# Substitutions in a minibinder against a carboxymuconolactone decarboxylase family protein

The target was a carboxymuconolactone decarboxylase family protein from Rhodospirillales.

Target sequence: MHGKLPETPELAAIRARETTIGVPLDYQRDMAEASPGSALRLQEIGRLVRENQSVPEPVAMMAALGATTAEDCGDCVQIYVNLALKAGVDKAMVKAALEHRYSDLPTDLKLGFCFGRTVSENDPMLLEKGQALEARFGRKALVDLALVVALARFYPTVKRALGHSRTCAEAKVKI

Starting binder sequence: NFEERIDEFFREQSYEELVEDLVYILYYLWYRALIRNGEEEELDEEAEEFMEEALEILKGMDREELKELFKKLVDYL

The two are predicted to dock like this:
């Protein structure tokens, strides 16, 4: 158990972010304690990607969700379940995506999810999924979503590097 | 859900704790903007004045107003 740390701007920002994502960010608290500058940079990287979007937020969140399903990490998936729901994606659609029932997804949500998943897995179909996304939303959207997909993988990578992924593979996702 | 988590966050804290959290969140956003613009790292006098002014403004708000402000601020985090 962390002792009660002095309140700092970084810790206040982390606690506020937890209300949005719905999972604990203990690894980021450890970062802020050991290297406040690194914690700030992590938050800034996320903000910069989120600010530059060319598609409806539901599509972007489904792409992030698809990307994280390749991470075998329940808490990481839970973040994008929560963010997709906040963006207005129906629970039934999130469930369909996680259960691989792609024919039950609206076209735009399926495009996002499958793009994120295939890129993250380096699936042979990734080029086709990217081309379909580009045809629907344009080249700028493809480029912007590439960053969204990378960002979704960025946090689990940092978390693993800091030793905070002990039971992530077995965590149960709640919808 | 998001709304329930916001409600719980506010319910679990005293008014004074909420004001303090929001002062720190506002300062974080301001400080981050200064760094982004390549501003000086030494902001001691401006930091104190900023936080004092933020505190004065926030103390003029009730819990519901603070909650609505919090919802807007988290979008920038």
């Amino acid at each position: 158990m962390h002792g009660k740390l002095p309140e700092t701007p970084e810790l206040a920002a982390i606690r506020a972010r937890e209300t949005t994502i719905g999972v604990p960010l203990d690894y980021q608290r450890d970062m802020a304690e050991a290297s406040p500058g690194s914690a700030l940079r992590l938050q800034e990287i996320g903000r910069l990607v989120r600010e530059n979007q060319s598609v409806p937020e539901p599509v972007a969140m489904m792409a992030a969700l698809g990307a994280t399903t390749a991470e075998d990490c329940g808490d990481c998936v839970q973040i994008y379940v929560n963010l997709a729901l906040k963006a207005g994606v129906d629970k039934a659609m999130v469930k369909a995506a996680l259960e691989h029932r792609y024919s039950d997804l609206p076209t735009d949500l399926k495009l996002g999810f499958c793009f994120g998943r295939t890129v993250s897995e380096n699936d042979p179909m990734l080029l086709e999924k990217g081309q379909a996304l580009e045809a629907r939303f344009g080249r700028k959207a493809l480029v912007d979503l590439a960053l969204v997909v990378a960002l979704a993988r960025f946090y689990p990578t940092v978390k693993r590097a800091l030793g905070h992924s002990r039971t992530c593979a077995e965590a149960k996702v709640k919808i | 859900n998001f709304e329930e988590r916001i409600d719980e966050f506010f319910r679990e804290q005293s008014y004074e704790e909420l004001v303090e959290d929001l002062v720190y969140i506002l300062y974080y956003l301001w400080y981050r903007a200064l760094i982004r613009n390549g501003e000086e790292e030494e902001l001691d006098e401006e930091a104190e004045e900023f936080m004092e002014e933020a505190l004065e403004i926030l103390k003029g708000m009730d819990r519901e107003e603070l909650k609505e402000l919090f919802k807007k601020l988290v979008d920038y985090l």

All structures and effects reported here came from computational prediction, not from measurement.

## F2→P, Y28→W and V74→I

Predicted affinity was lower than for the starting design, which remained the incumbent. In the binder's first helix, F2 had rested against target T19, T20 and K86, whereas proline only grazed the threonines. W28 kept the tyrosine's contacts and added a hydrogen bond to target Q43, and I74 still met target A16. Binder D75 lost its salt bridge to target K86, so losses around that lysine may have outweighed the new bond.

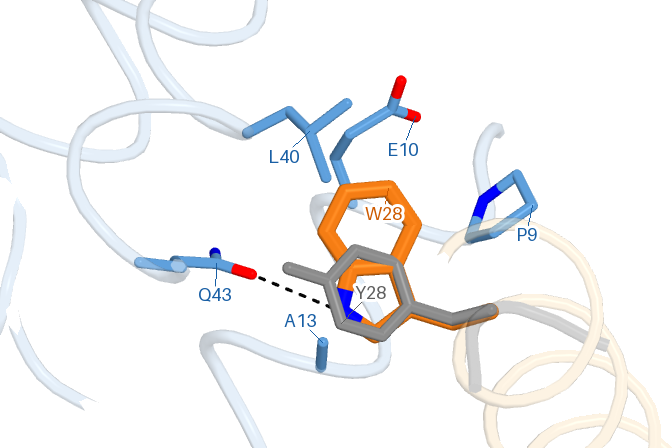
Y28→W beside target P9, E10, A13, L40 and Q43, with the old side chain gray, the new one orange and target residues blue. Only one of the repeated predictions is pictured each time, with dashes for its possible hydrogen bonds; the text goes by what most predictions agree on, which may be fewer bonds.

## I6→V and E20→V

This mutant came out ahead in the prediction and became the incumbent. Binder position 6 only brushed target T19 with either side chain, and position 20, in helix 2, had no consistent partner. Binder Y31 gained contact with target L40, but the substituted residues' own contacts did not explain the improvement.

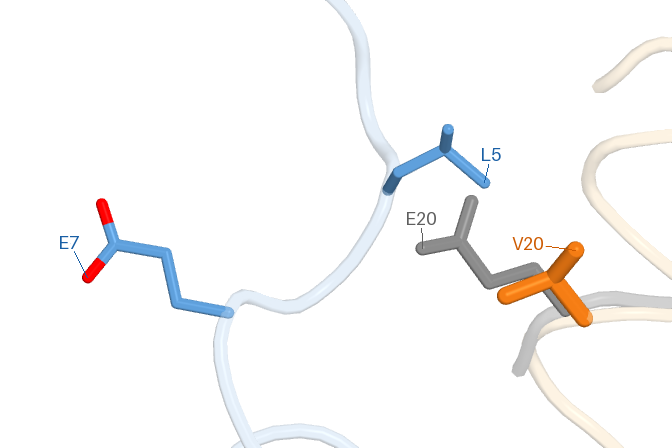
E20→V with target L5 and E7.

## R5→N and Y27→R

Predicted affinity fell sharply, and the incumbent stayed. Binder R5 had hydrogen-bonded to the backbone of target T19 and T20 and lain against G22. The shorter asparagine reached only T19, while R27 still touched target P9, as the tyrosine had. Binder Y31 also lost target L40, and binder R36 its salt bridge to target E44. Reduced reach at position 5 was a plausible cause.

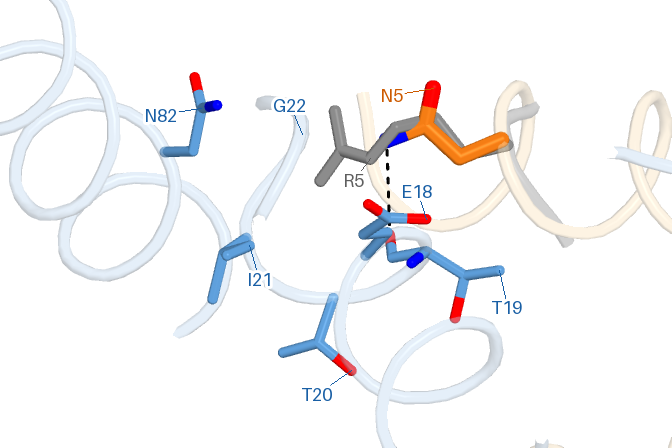
R5→N with target E18, T19, T20, I21, G22 and N82.

## R32→K and L77→W

The pair finished far behind the incumbent in the prediction. K32 preserved the salt bridge to target E44 but left L40. At the binder's C-terminus, L77 had nestled against target A13; tryptophan instead hydrogen-bonded to that residue's backbone and leaned on R17. Binder F2, Y28 and V74 each lost a contact, suggesting that the bulky ring disturbed the wider fit.

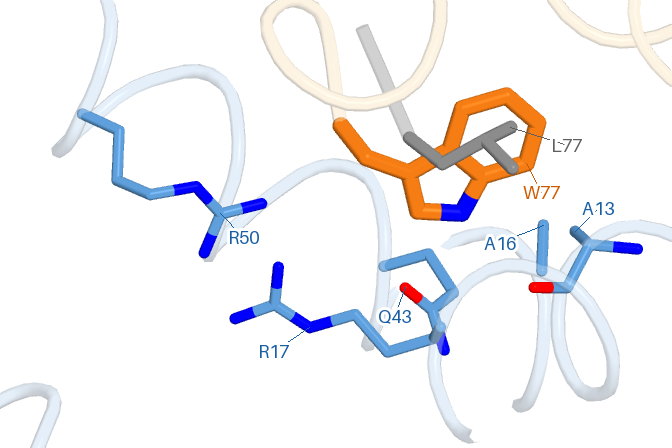
L77→W with target A13, A16, R17, Q43 and R50.

## F2→V and R5→Q

Predicted affinity was much lower, and the mutant was discarded. It could not be placed reliably on the target, so its contacts were unknown. Both substitutions shortened binder side chains that had gripped target T19 and T20, which may have loosened helix 1.

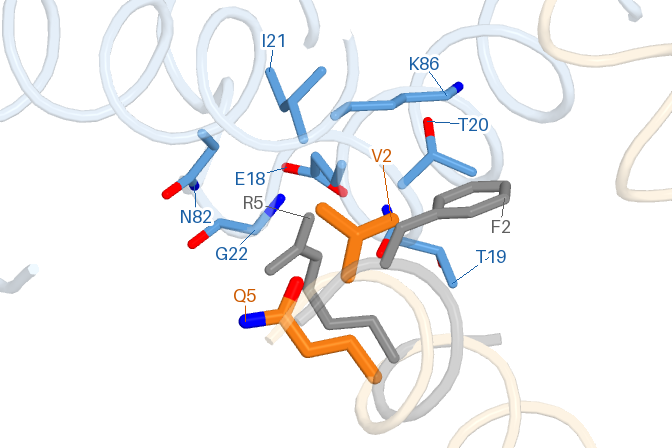
R5→Q and F2→V with target E18, T19, T20, I21, G22, N82 and K86.

## Q13→E and L77→Y

The prediction put this mutant well behind the incumbent, with no dependable binding arrangement. Binder Q13, in a loop, had only skimmed target R15, whereas L77 had sat against target A13. An aromatic ring might have suited that spot poorly, although the added charge at position 13 could also have contributed.

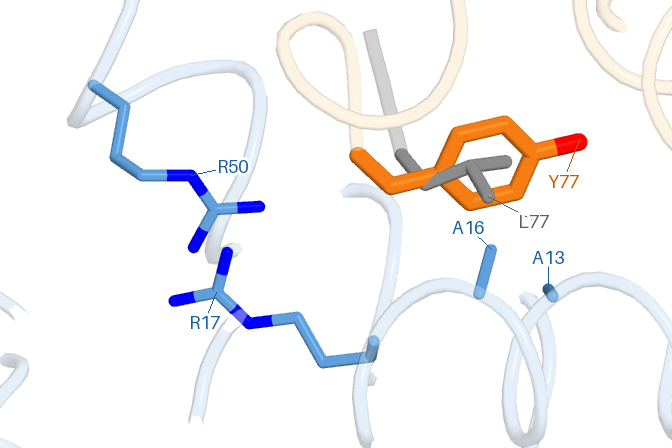
L77→Y with target A13, A16, R17 and R50.

## V20→N, I25→F and F70→Q

These substitutions greatly lowered predicted affinity and were dropped. The mutant's placement was uncertain. Binder V20 had lacked a regular partner, but I25 had covered target A12 and A16, and F70, in helix 4, had covered A16 and T19. Alanines offer a shallow nonpolar surface, which a larger ring at 25 or a polar amide at 70 might have matched badly.

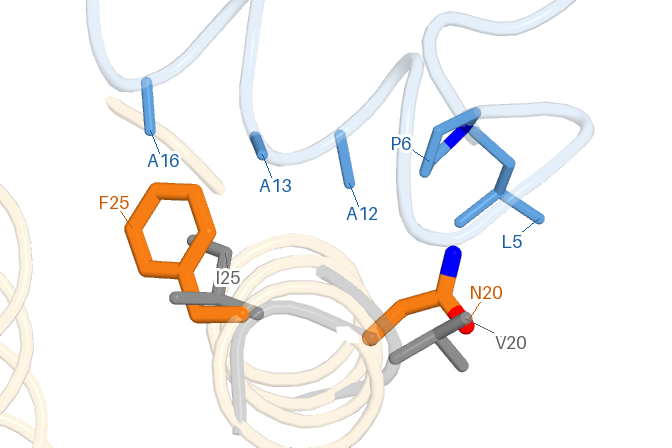
I25→F and V20→N, overlaid on the incumbent's pose, with target L5, P6, A12, A13 and A16.

## R32→M, F70→L and V74→I

The incumbent stayed far ahead of this mutant in the prediction. M32 touched target L40 and E44 but could form no salt bridge. L70 lost the phenylalanine's hold on target A16 and T19, and I74 shifted from A16 to T20. Binder F2 and F9 also left target T19, and binder Y24 left T8. The thinner cover over A16 and T19 was a likely cost.

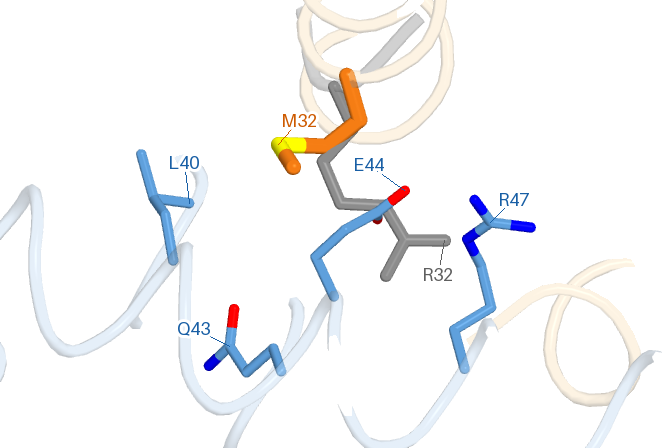
R32→M with target L40, Q43, E44 and R47.

## R36→K and L77→F

A large drop in predicted affinity left the incumbent in place. No trustworthy complex emerged to show whether K36 kept the arginine's salt bridge to target E44. This was another aromatic replacement for binder L77, strengthening the suspicion that leucine fitted better beside target A13.

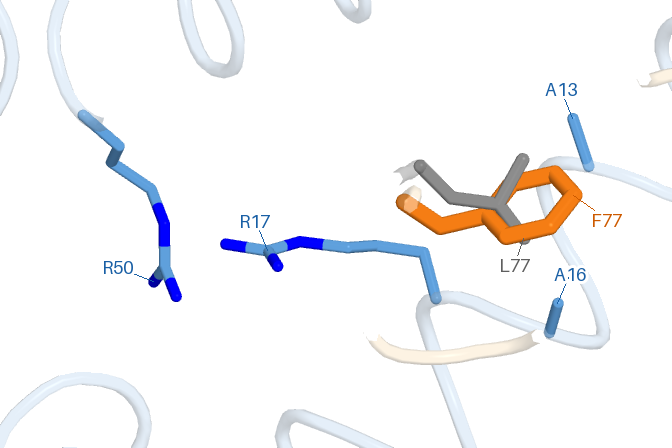
L77→F with target A13, A16, R17 and R50.

## V6→I, F9→M and F70→Y

This combination came out far behind in the prediction and was set aside. I6 gained firmer contact with target T19, but M9 and Y70 both lost that threonine, retaining R15 and A16, respectively. Binder D21 lost its salt bridge to target R15, while binder Y24 and I25 lost target A12 and A16, respectively. Even conservative substitutions apparently could unsettle neighboring contacts.

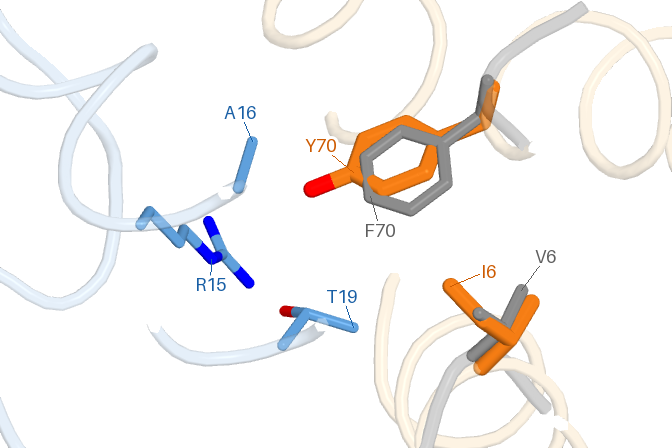
F70→Y and V6→I with target R15, A16 and T19.

## Y24→N, Y28→F and Y31→K

Predicted affinity was higher, making this mutant the incumbent. All three sites lay in the binder's second helix. N24 exchanged broad contact with target P6 through P9 and A12 for a hydrogen bond to the E7 backbone. F28 retained target P9, E10, A13 and L40 and added Q43. K31 still lay against target L40 and formed a salt bridge to E10. Lysine's hydrocarbon stem and charged tip plausibly suited this mixed surface, though no substitution was tested alone.

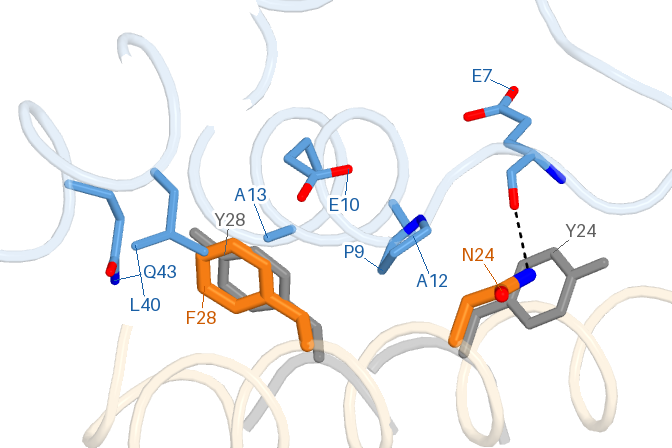
Y28→F and Y24→N with target E7, P9, E10, A12, A13, L40 and Q43.

## R5→Q, E17→P and F70→W

Predicted affinity was far lower, so the incumbent was retained. Q5 lost the arginine's hydrogen bonds to the target backbone and scarcely reached T19 and G22. P17 picked up target L5, but proline can strain a helix. W70 still met target A16 and T19, while binder I25 and F9 lost those residues, respectively. Shortening R5 had again accompanied a large setback.

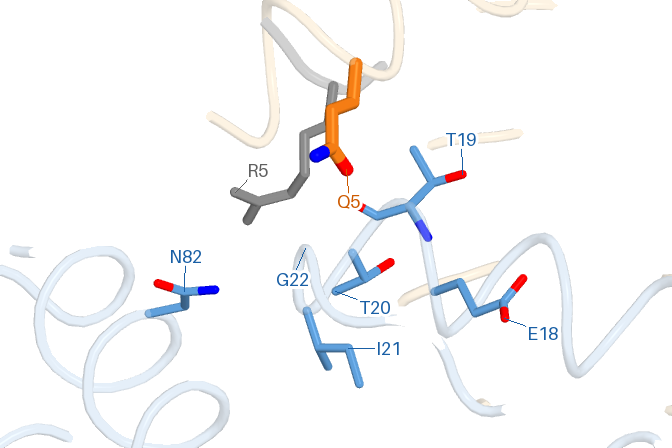
R5→Q with target E18, T19, T20, I21, G22 and N82.

## F9→Y, R32→Q and R36→F

The mutant finished about level in the prediction, and the incumbent stood. Y9 kept target R15 and T19. Both binder arginines had formed salt bridges to target E44 while sitting near the positively charged R47. Q32 hydrogen-bonded to E44 and F36 rested against it, although binder K31 lost target L40. Relief from repulsion may have offset the lost attraction.

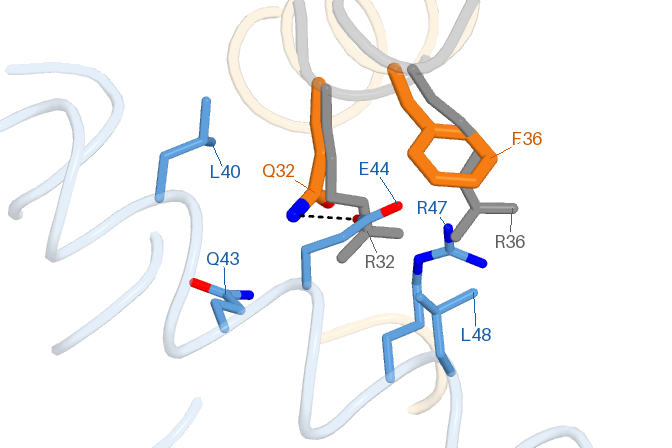
R32→Q and R36→F with target L40, Q43, E44, R47 and L48.

## D21→E, R32→A and L43→S

The prediction placed this mutant ahead, and it became the incumbent. E21 gave up the aspartate's salt bridge to target R15 and settled against A12, near the like-charged E7. A32 still touched target E44, shedding its salt bridge, a hydrogen bond to Q43 and the repulsion from R47. Binder loop position 43 had no lasting contact before or after. Binder R36 gained contact with target R47, and the backbone of binder Y76 hydrogen-bonded to target Q43. Alanine may have made room for these contacts, but its contribution was not isolated.

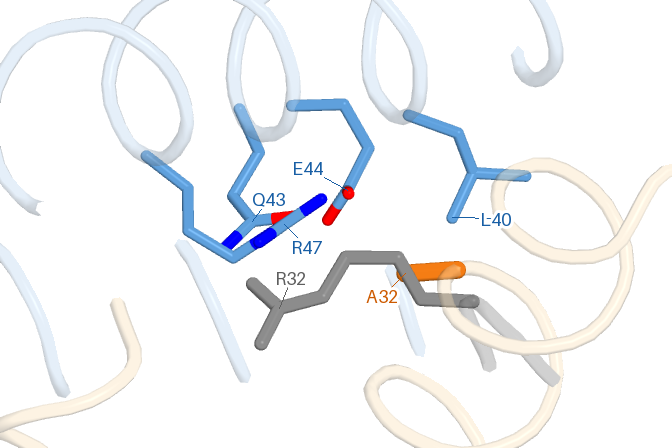
R32→A with target L40, Q43, E44 and R47.

## F9→Q, K31→R and D75→Y

Predicted affinity was lower, and the mutant was not kept. Q9 retained target R15 and added a hydrogen bond to T19, while R31 reproduced the lysine's contacts. Y75 lost the salt bridge to target K86 and found no stable replacement. Binder I25 and V74 also left target A16, and binder Y76 lost its bond to target Q43. These losses probably outweighed the gain.

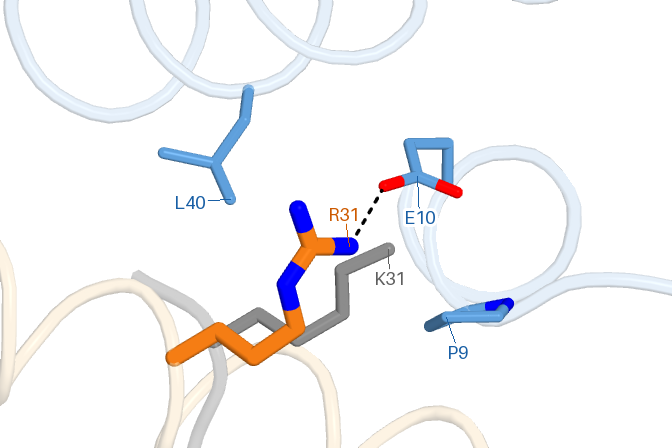
K31→R with target P9, E10 and L40.

## F70→M and L77→I

This pair came out behind the incumbent in the prediction. M70 kept target T19 but lost A16. I77 retained target A13 and its backbone hydrogen bond to R50, but lost the one to R17. Binder I25 again left target A16, and binder Y76 left Q43, suggesting that shape mattered as well as hydrophobicity.

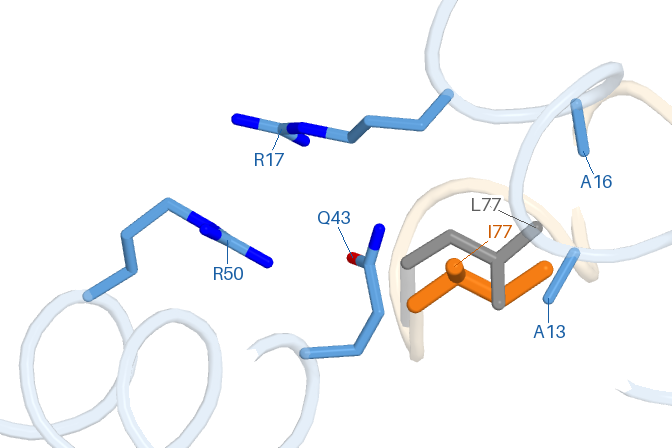
L77→I with target A13, A16, R17, Q43 and R50.

## The final design and what the predictions favored

The best design carried I6→V, E20→V, D21→E, Y24→N, Y28→F, Y31→K, R32→A and L43→S. Its predicted affinity was much higher than the starting design's, and its interface was modelled with confidence.

Final binder sequence: NFEERVDEFFREQSYEELVVELVNILYFLWKAALIRNGEEEESDEEAEEFMEEALEILKGMDREELKELFKKLVDYL

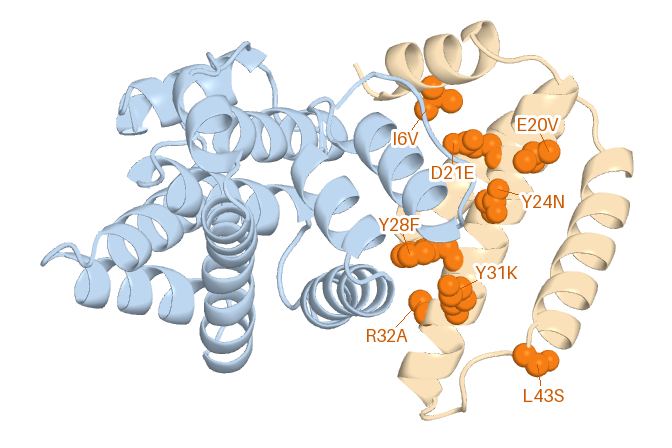
The final complex, with the target pale blue, the binder pale orange and side chains that differ from the start as orange spheres.

Because substitutions always came in groups, preferences at single positions remained inferences. The predictions favored close nonpolar cover of the target's alanine-rich helix: binder I25, F70 and V74 over A16, and binder F28 and L77 over A13. Around target T19, T20 and K86, they favored an aromatic F2, the long hydrogen-bonding R5 and an acidic D75.

In helix 2, the favored pattern was a long, positive side chain at 31, spanning target E10 and L40, and a small one at 32, leaving binder R36 to pair with target E44. The changes to avoid were shortening F2 or R5, replacing F70, putting an aromatic ring at 77 and uncovering target A16, each of which repeatedly accompanied lower predicted affinity.